Biochemist: This site on aq_1176, an uncharacterized protein from Aquifex aeolicus, mixes acidic side chains with lysines, histidines and exposed hydrophobic groups. A binder has to cover that surface while compensating for the water it strips from the charges.

The target sequence is: MATKAIPKEQWEKYFDNLSKNLPAVEVQLEVVDKEIGDQVEVEYSPLLGLSYDPKDDVFEIQFRETHDHLIYHPKEIYVEEEDGKITTIEVVDKEGTRYILRIKPAIPLPE

The starting antibody Fv is: VH: QITLKESGPTLVKPTQTLTLTCTFSGFSSSGTIKGVSWIRQPPGKALEWLALIDSDDDKYNNPSLKSRLTVTKDTSKNQVVLTMTNMDPVDTATYYCARINPFRALPYWGQGTLVTVSS VL: DIQMTQSPSSLSTSVGDRVTITCRASQGIRSALAWYQQKPGKAPKLLIYEVSNLQSGVASRFSGSGSGTDFTFTISSLQPEDVATYFCQQQRSDIRTFGQGTKLEIK

Predicted starting complex, target first:
Amino acid sequence: MATKAIPKEQWEKYFDNLSKNLPAVEVQLEVVDKEIGDQVEVEYSPLLGLSYDPKDDVFEIQFRETHDHLIYHPKEIYVEEEDGKITTIEVVDKEGTRYILRIKPAIPLPE
Amino acid sequence: QITLKESGPTLVKPTQTLTLTCTFSGFSSSGTIKGVSWIRQPPGKALEWLALIDSDDDKYNNPSLKSRLTVTKDTSKNQVVLTMTNMDPVDTATYYCARINPFRALPYWGQGTLVTVSS
Amino acid sequence: DIQMTQSPSSLSTSVGDRVTITCRASQGIRSALAWYQQKPGKAPKLLIYEVSNLQSGVASRFSGSGSGTDFTFTISSLQPEDVATYFCQQQRSDIRTFGQGTKLEIK
Repeated sequence: MATKAIPKEQWEKYFDNLSKNLPAVEVQLEVVDKEIGDQVEVEYSPLLGLSYDPKDDVFEIQFRETHDHLIYHPKEIYVEEEDGKITTIEVVDKEGTRYILRIKPAIPLPE
Repeated sequence: QITLKESGPTLVKPTQTLTLTCTFSGFSSSGTIKGVSWIRQPPGKALEWLALIDSDDDKYNNPSLKSRLTVTKDTSKNQVVLTMTNMDPVDTATYYCARINPFRALPYWGQGTLVTVSS
Repeated sequence: DIQMTQSPSSLSTSVGDRVTITCRASQGIRSALAWYQQKPGKAPKLLIYEVSNLQSGVASRFSGSGSGTDFTFTISSLQPEDVATYFCQQQRSDIRTFGQGTKLEIK
């Protein structure tokens, strides 16, 4: 298992490429914040895509069967890899809230 | 468990500067003040968003009031301060401070303080 | 700035009725919308965030839906304690605007 920080200048292209080649997967969204604690906001649900909008500085998580989730002013994005595939994406916003996306099954790295 | 309280003058004369303080309590540990918004409501009228200061001290002001508003914070005192210059009777309102959640909504509000602007 | 337009501006209906309030954004805000309830003399209370998520402690008769520019707030069965003014707020922009409000009364 390896954890890699994705440089901010690469976010838009990285997640566009990831979403372009996205297989059928489900994603669990867990939100960790000192005021609300550790909560699963979305149980494993079919993922449509991930994107970063540099104009509005927003990371978007698109689901098929529920509304999108928006992460504003993301500061850091980490990708956890196992056997050359992505298992987890963690986004940390400027308020220090951690958004943990667990992906099932693991997906290929973007090209 | 997080509580907020607005404090400051309740009567201000036209052209004077209003200074309001928002004081927080109920944090489980010491840390950075998370994002705080100021909102006002003239009697019987709609809510008007004024400003936000976030944990990184980035500031966002209502563009219709932009040069009149200053928001600062003092983490050591758990305080956020709103300064609004050149007060006018149309600025008579209840002023609230409120704390954002991770989804930028406002689950925690102060009780509000009515500020009357008159001669 | 993103303008938020609520309708109706006021509404009078009966206990037990279904209540619907709409909110329209001047440009797309995706899912960045919250709903607040305000009773006279009180601070607003957050009911719903991110379109449809109920805030902790909020009754299940309240719900929200919509995306993009058109959003709906619903009370499935109006209760006497629901008499209040309701506001939407967009959170997409760093300049977070409120709708003008909808005053809800009982006939």

Numbering runs sequentially along each chain. I use HC and LC for the binder's heavy and light chains, and residues without a chain label belong to the target. What kind of evidence do we have?

Structural biologist: Nothing here is measured; both the structures and the effects on binding are computed predictions. Each variant is compared with the baseline, the best design so far.

Biochemist: How do you rate HC F103Y, in CDR-H3?

Structural biologist: Most likely neutral, by the prediction, so it is not kept. Either ring rests against target E41, and the added hydroxyl finds no hydrogen-bond partner on the target.

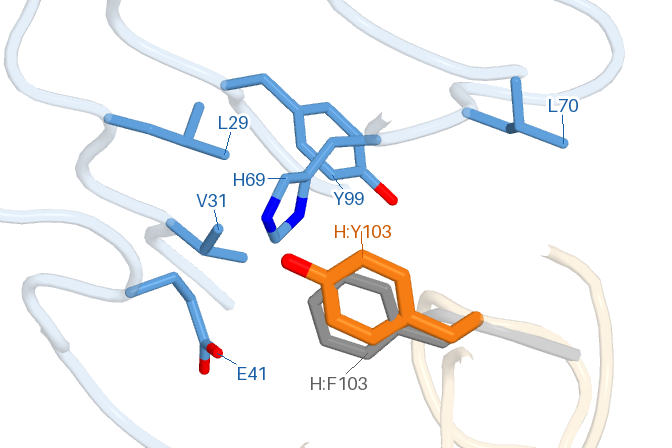
HC F103Y, with the old side chain gray, the new one orange and target residues, including V31, E41 and Y99, blue. Only one of the repeated predictions is pictured each time, with dashes for its possible hydrogen bonds; a bond that most other predictions lack is treated as absent in the text.

Biochemist: What's the verdict on HC F103Y together with HC G31E and LC I29F?

Structural biologist: Unfavorable: weaker predicted binding, and the baseline stands. Beforehand, HC G31 in CDR-H1 has no stable partner and LC I29 in CDR-L1 grazes L70. The variant cannot be placed reliably, so contacts offer no explanation. Since HC F103Y alone is neutral, I suspect the other edits or the combination.

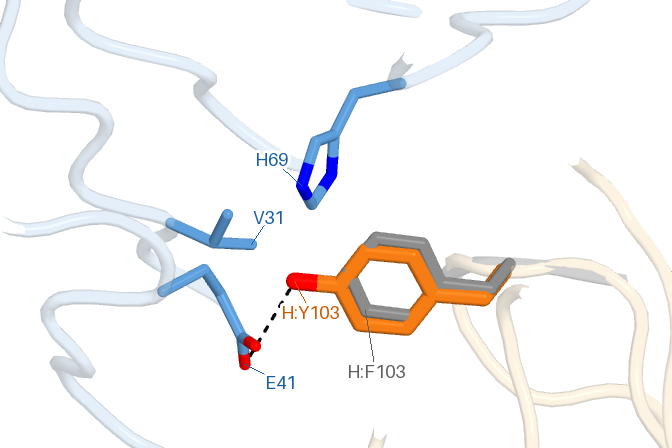
HC F103Y beside target V31, E41 and H69.

Biochemist: Evaluate LC S31N, in CDR-L1: better binder, worse or equivalent?

Structural biologist: Equivalent in the model, and not adopted. Serine lies against H67 and hydrogen-bonds to the D68 backbone, whereas asparagine only brushes both. A new salt bridge from LC R30 to target D53 may help compensate.

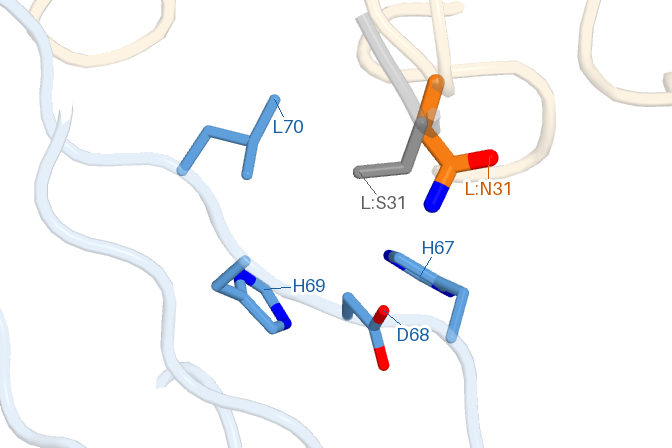
LC S31N with target H67, D68, H69 and L70.

Biochemist: Does HC R104K, in CDR-H3, favor or disfavor binding?

Structural biologist: It is predicted to do neither, so arginine stays. Both side chains lie against Y72, and lysine adds a salt bridge to D93, while hydrogen bonds to K94 and H67 disappear elsewhere. Either long, positive side chain seems acceptable.

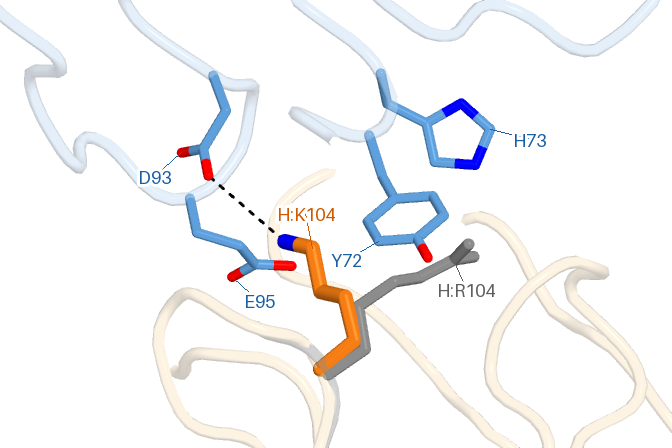
HC R104K with target Y72, H73, D93 and E95.

Biochemist: Could HC D54K, HC I100K and LC E50W change the binder's grip?

Structural biologist: The modelled grip stays as before, and so does the baseline. In CDR-H2, HC D54K gives up a salt bridge to K94 but removes an acid from beside E95. In CDR-H3, HC I100K turns simple contact with E95 into a salt bridge. In CDR-L2, LC E50W keeps its backbone bond to H67 and trades a hydrogen bond to H69 for packing against L29 and H69. Gains and losses may cancel.

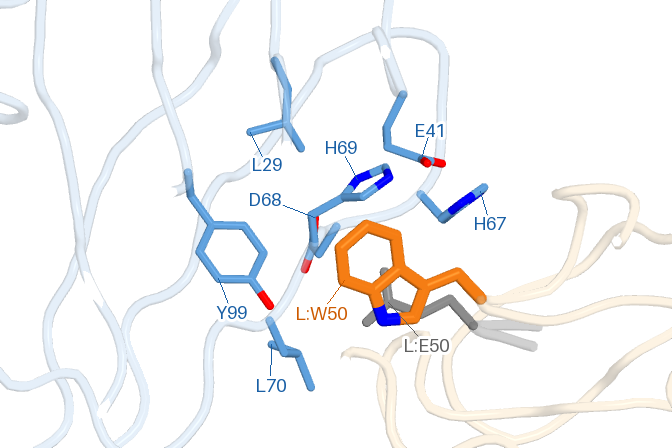
LC E50W among target residues including L29, H67 and H69.

Biochemist: Would HC P102Y, HC R104D and LC Q91I make binding worse or better?

Structural biologist: Far worse, as computed, so all are dropped. In the baseline, HC P102 in CDR-H3 nestles among V31, I36, T97 and Y99, HC R104 leans on Y72, and LC Q91 in CDR-L3 skims that same ring. No dependable complex emerges for the variant. Tyrosine might crowd the proline's site and aspartate might repel nearby acids, but neither effect is isolated.

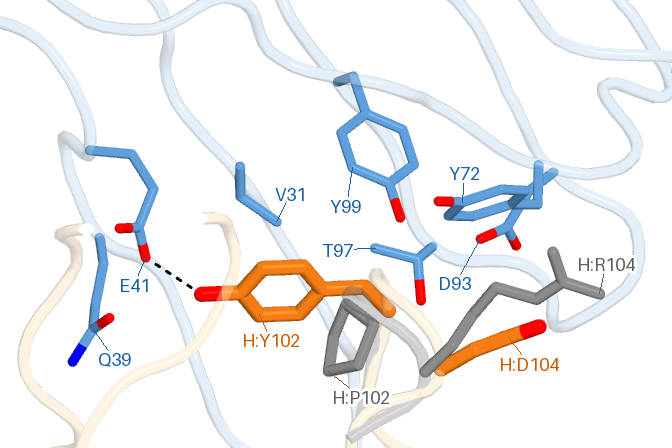
HC P102Y and HC R104D with target residues including V31, Y72, D93 and Y99.

Biochemist: Rate HC G35N, HC D58Y and LC E50F as a set.

Structural biologist: Probably neutral for predicted binding, and none is retained. HC G35N in CDR-H1 loses a backbone hydrogen bond to E95, and HC D58Y in CDR-H2 loses a salt bridge to K94. LC E50F replaces hydrogen bonds to H67 and H69 with packing against H69 and L70. HC D56 now pairs with K94, which may cushion the losses.

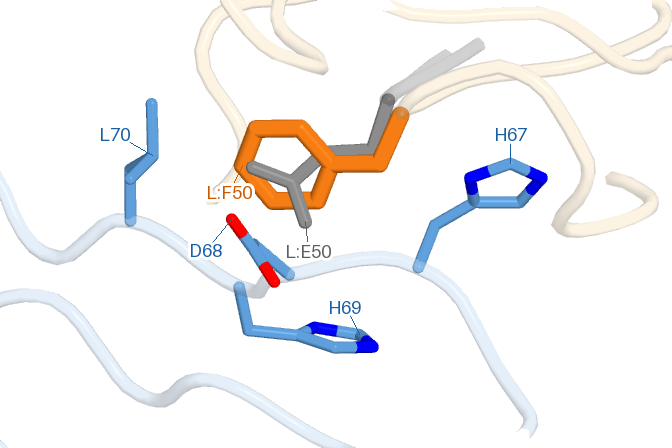
LC E50F beside target H67, D68, H69 and L70.

Biochemist: What's the binding verdict on HC G31E, HC D54R and LC E50L?

Structural biologist: Unfavorable: binding is expected to weaken, so the baseline holds. The edits remove the acids that engage K94 and H69, but the new arrangement is too uncertain to read. HC G31E now appears in two weaker variants, which casts suspicion on it without proving anything.

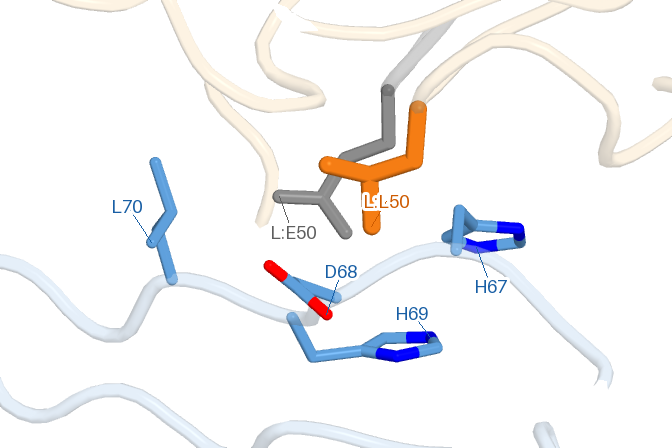
LC E50L beside target H67, D68, H69 and L70.

Biochemist: Evaluate HC T32S with LC V51I and LC N53S: better, worse or equivalent?

Structural biologist: A better binder by prediction, and this becomes the baseline. In CDR-L2, LC V51I reaches H67, which the shorter valine does not, while LC N53S withdraws from faint contacts with E41, H67 and H69. HC position 32 in CDR-H1 has no lasting contact either way. The added packing is a plausible cause, though the edits share the credit.

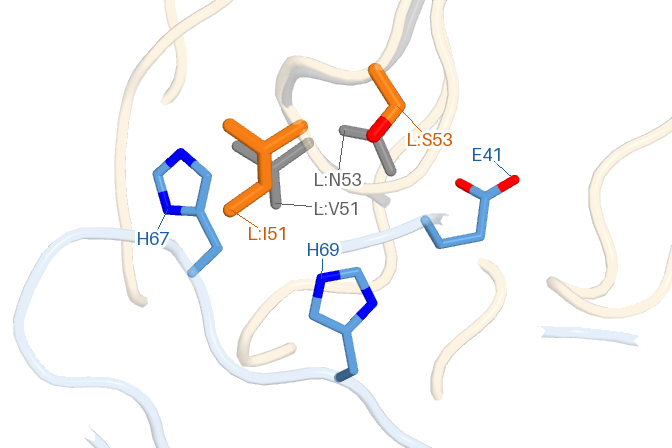
LC N53S and LC V51I with target E41, H67 and H69.

Biochemist: Do HC D54Y, HC P102S and LC I51A favor or disfavor binding?

Structural biologist: Neither, according to the model, so they are set aside. HC D54Y exchanges its K94 salt bridge for packing against H73, K94 and E95. HC P102S gives up proline's packing but hydrogen-bonds to D33 and T97 and keeps the backbone bond to Y99. LC I51A loses touch with H67. The new contacts may offset the lost ones.

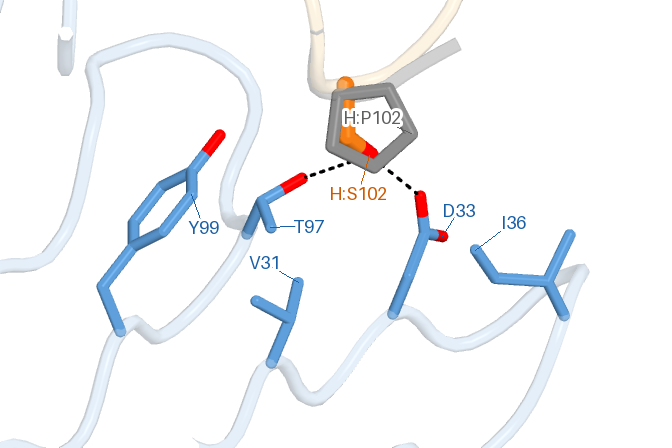
HC P102S with target V31, D33, I36, T97 and Y99.

Biochemist: Could HC S30Q, in CDR-H1, alter the grip?

Structural biologist: No, the computed grip is about the same, and serine stays. Neither residue holds on to the target, so the longer amide apparently has little to add.

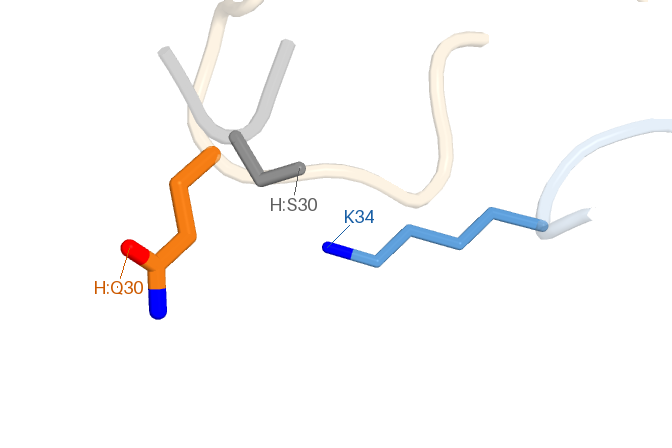
HC S30Q near target K34.

Biochemist: Hypothetically, would HC G35A make binding worse or better?

Structural biologist: Slightly better in the prediction, and it joins the baseline. Glycine at this point only grazes E95, whereas alanine makes a backbone hydrogen bond to it. HC D56 also gains a salt bridge to K75. The methyl group may steady CDR-H1 by limiting backbone freedom.

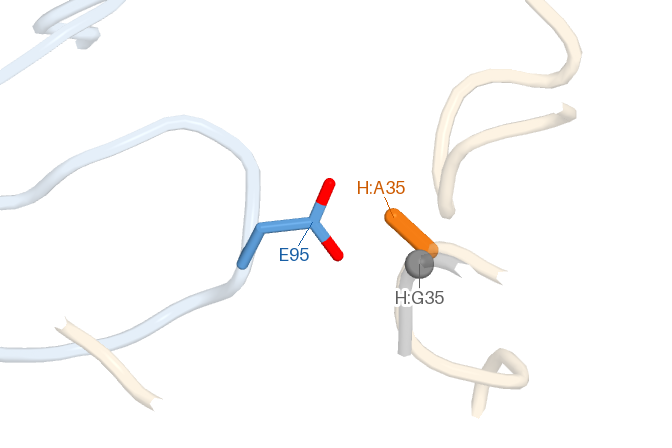
HC G35A beside target E95.

Biochemist: How do you rate HC D56Y, in CDR-H2?

Structural biologist: Most likely harmful to predicted binding, so aspartate remains. Both residues touch K94, but the K75 salt bridge becomes an ordinary hydrogen bond, and HC A35 loses its backbone bond to E95. A compact acid probably suits these lysines better than a bulky neutral ring.

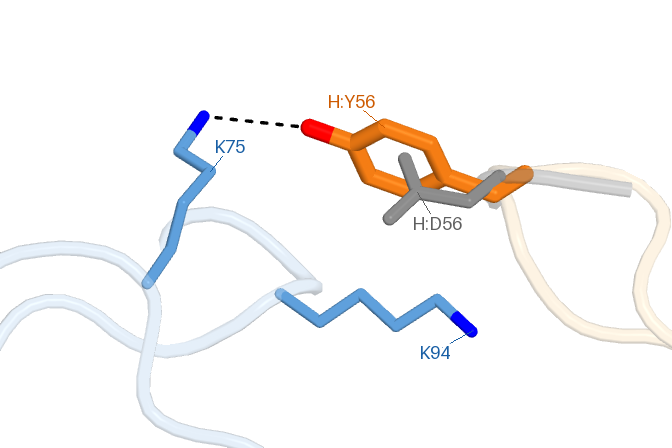
HC D56Y with target K75 and K94.

Biochemist: What's the verdict on HC A35I, LC R30K and LC D94Y?

Structural biologist: Very unfavorable: much weaker modelled binding, leaving the baseline unchanged. HC A35I still meets E95 but loses the backbone hydrogen bond. In CDR-L1, LC R30K keeps the E60 salt bridge and L70 contact but gives up the bridge to D68. In CDR-L3, LC D94Y replaces a hydrogen bond to H73 with packing. Each sacrifices a polar interaction, so none can be singled out.

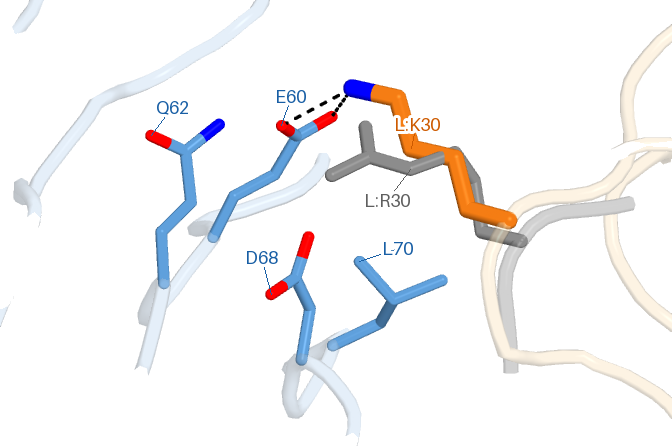
LC R30K with target E60, Q62, D68 and L70.

Biochemist: Evaluate HC N101G, HC P107I and LC R30K: better, worse or equivalent?

Structural biologist: A far better binder, as predicted, and all three enter the baseline. Neither original CDR-H3 residue has a steady partner, but HC I107 now sits against I36 and HC G101 brushes it. LC K30 again holds E60 and L70 without the D68 bridge, and HC F103 gains contact with H69. Covering hydrophobic I36, perhaps helped by a more flexible loop, could explain the gain. LC R30K accompanies both a large loss and a large gain, so its own effect is unclear.

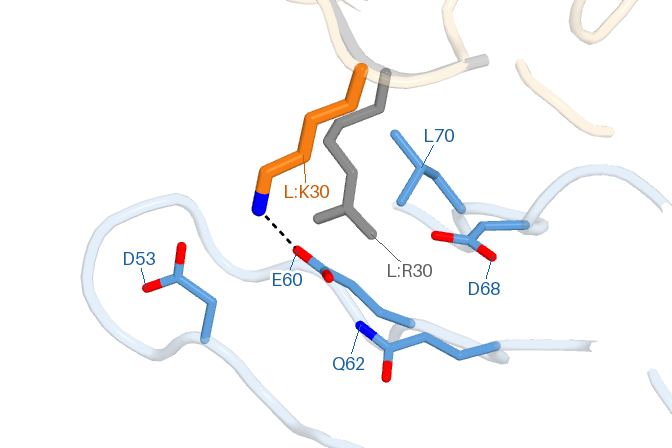
LC R30K with target D53, E60, Q62, D68 and L70.

Biochemist: Comment on whether HC R104M favors or disfavors binding.

Structural biologist: It disfavors binding in the model and is not kept. Methionine lies against Y72 as arginine does, but carries no charge. With lysine tolerated earlier and aspartate part of a much weaker variant, I infer that positive charge matters here, near acidic D93.

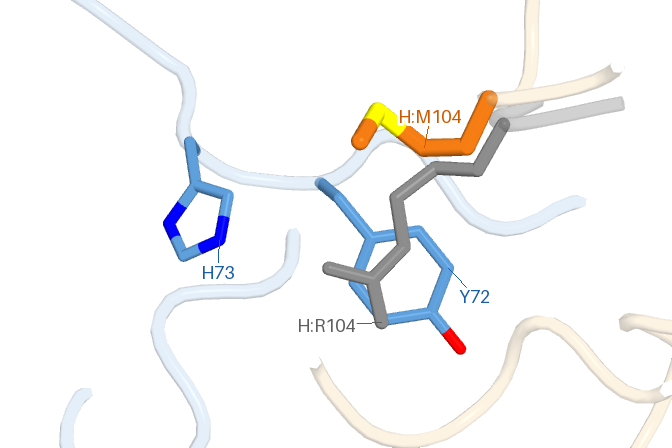
HC R104M beside target Y72 and H73.

Biochemist: Could HC I107A, LC A32L and LC Q91N change the grip?

Structural biologist: No, the expected grip is much the same, so the baseline stays. HC I107A loses I36, and LC Q91N loses its light touch on Y72. In CDR-L1, LC A32L goes from skimming Y72 to resting against both L70 and Y72. Hydrophobic contact gained on one side may repay what is lost on the other.

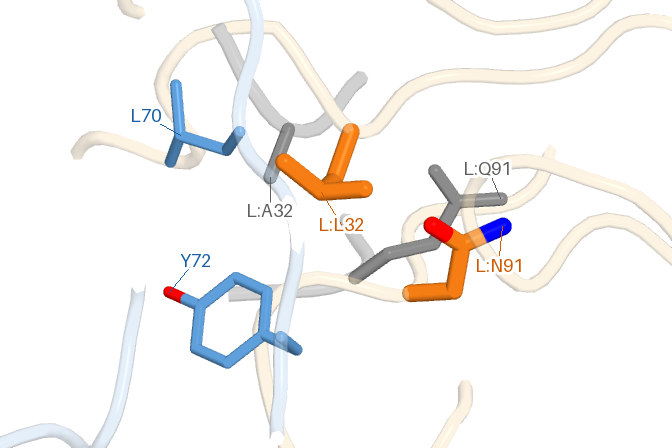
LC A32L and LC Q91N with target L70 and Y72.

Biochemist: Would LC Q91S, LC D94Y and LC I95P, all in CDR-L3, make binding worse or better?

Structural biologist: Slightly worse, as computed, so they are left out. Before and after, LC position 91 grazes Y72, LC position 94 grazes H73, and LC position 95 has no stable partner. These contacts don't explain the decline, though some heavy-chain packing against E35, K94 and Y99 also disappears.

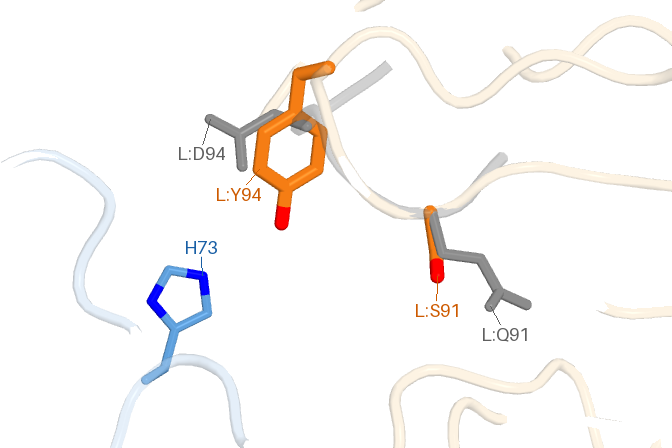
LC Q91S and LC D94Y near target H73.

Biochemist: Rate HC K34H, HC I107L and LC E50S together.

Structural biologist: Most likely very harmful, by the prediction, and none is carried forward. HC K34H in CDR-H1 keeps its contacts with E95, HC I107L still meets I36, and LC E50S keeps the H67 bond while losing one to the L70 backbone. Such modest changes hardly account for so large a drop. Histidine is mostly uncharged at neutral pH, so losing lysine's charge near D33, E35 and E95 may contribute.

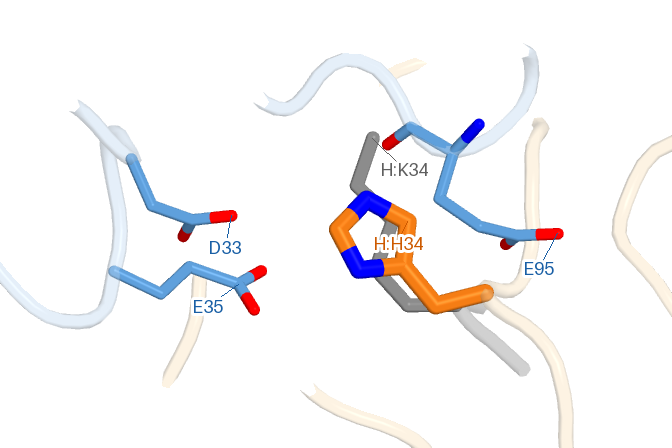
HC K34H with target D33, E35 and E95.

Biochemist: Which design ranks highest overall?

Structural biologist: The one carrying HC T32S, HC G35A, HC N101G and HC P107I with LC R30K, LC V51I and LC N53S. It is predicted to bind far better than the start, and its interface is modelled with confidence.

Its sequence is: VH: QITLKESGPTLVKPTQTLTLTCTFSGFSSSGSIKAVSWIRQPPGKALEWLALIDSDDDKYNNPSLKSRLTVTKDTSKNQVVLTMTNMDPVDTATYYCARIGPFRALIYWGQGTLVTVSS VL: DIQMTQSPSSLSTSVGDRVTITCRASQGIKSALAWYQQKPGKAPKLLIYEISSLQSGVASRFSGSGSGTDFTFTISSLQPEDVATYFCQQQRSDIRTFGQGTKLEIK

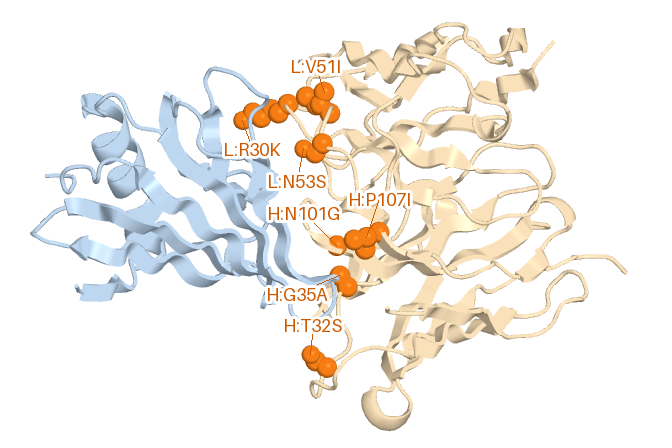
The final complex, with the target pale blue, the binder pale orange and side chains that differ from the start as orange spheres.

Biochemist: So what does this target want from a binder?

Structural biologist: The predictions favor a hydrophobic CDR-H3 surrounded by matched charges. HC P102 and HC F103 cover the patch around V31 and Y99, while HC I107 and HC Y108 cover I36. HC position 104 does best with a long, positive side chain against Y72.

Around that center, they favor lysine at HC position 34 and a small alanine at HC position 35, both against E95, and aspartate at HC position 56 beside K94. HC D54 and HC D58 pair with K94, HC R99 with E35, LC K30 with E60, and LC R92 with target D56. CDR-L2 adds hydrogen bonds to E41, H67 and the L70 backbone. There seems to be latitude at HC positions 54 and 58, for serine at HC position 102 and for aromatics at LC position 50, although only combined edits show it.

The clearest things to avoid, on these predictions, are removing the positive charge at HC position 104 and putting tyrosine at HC position 56. HC G31E, HC K34H, HC A35I, HC P102Y and LC D94Y also warrant caution, since they appear only in weaker combinations.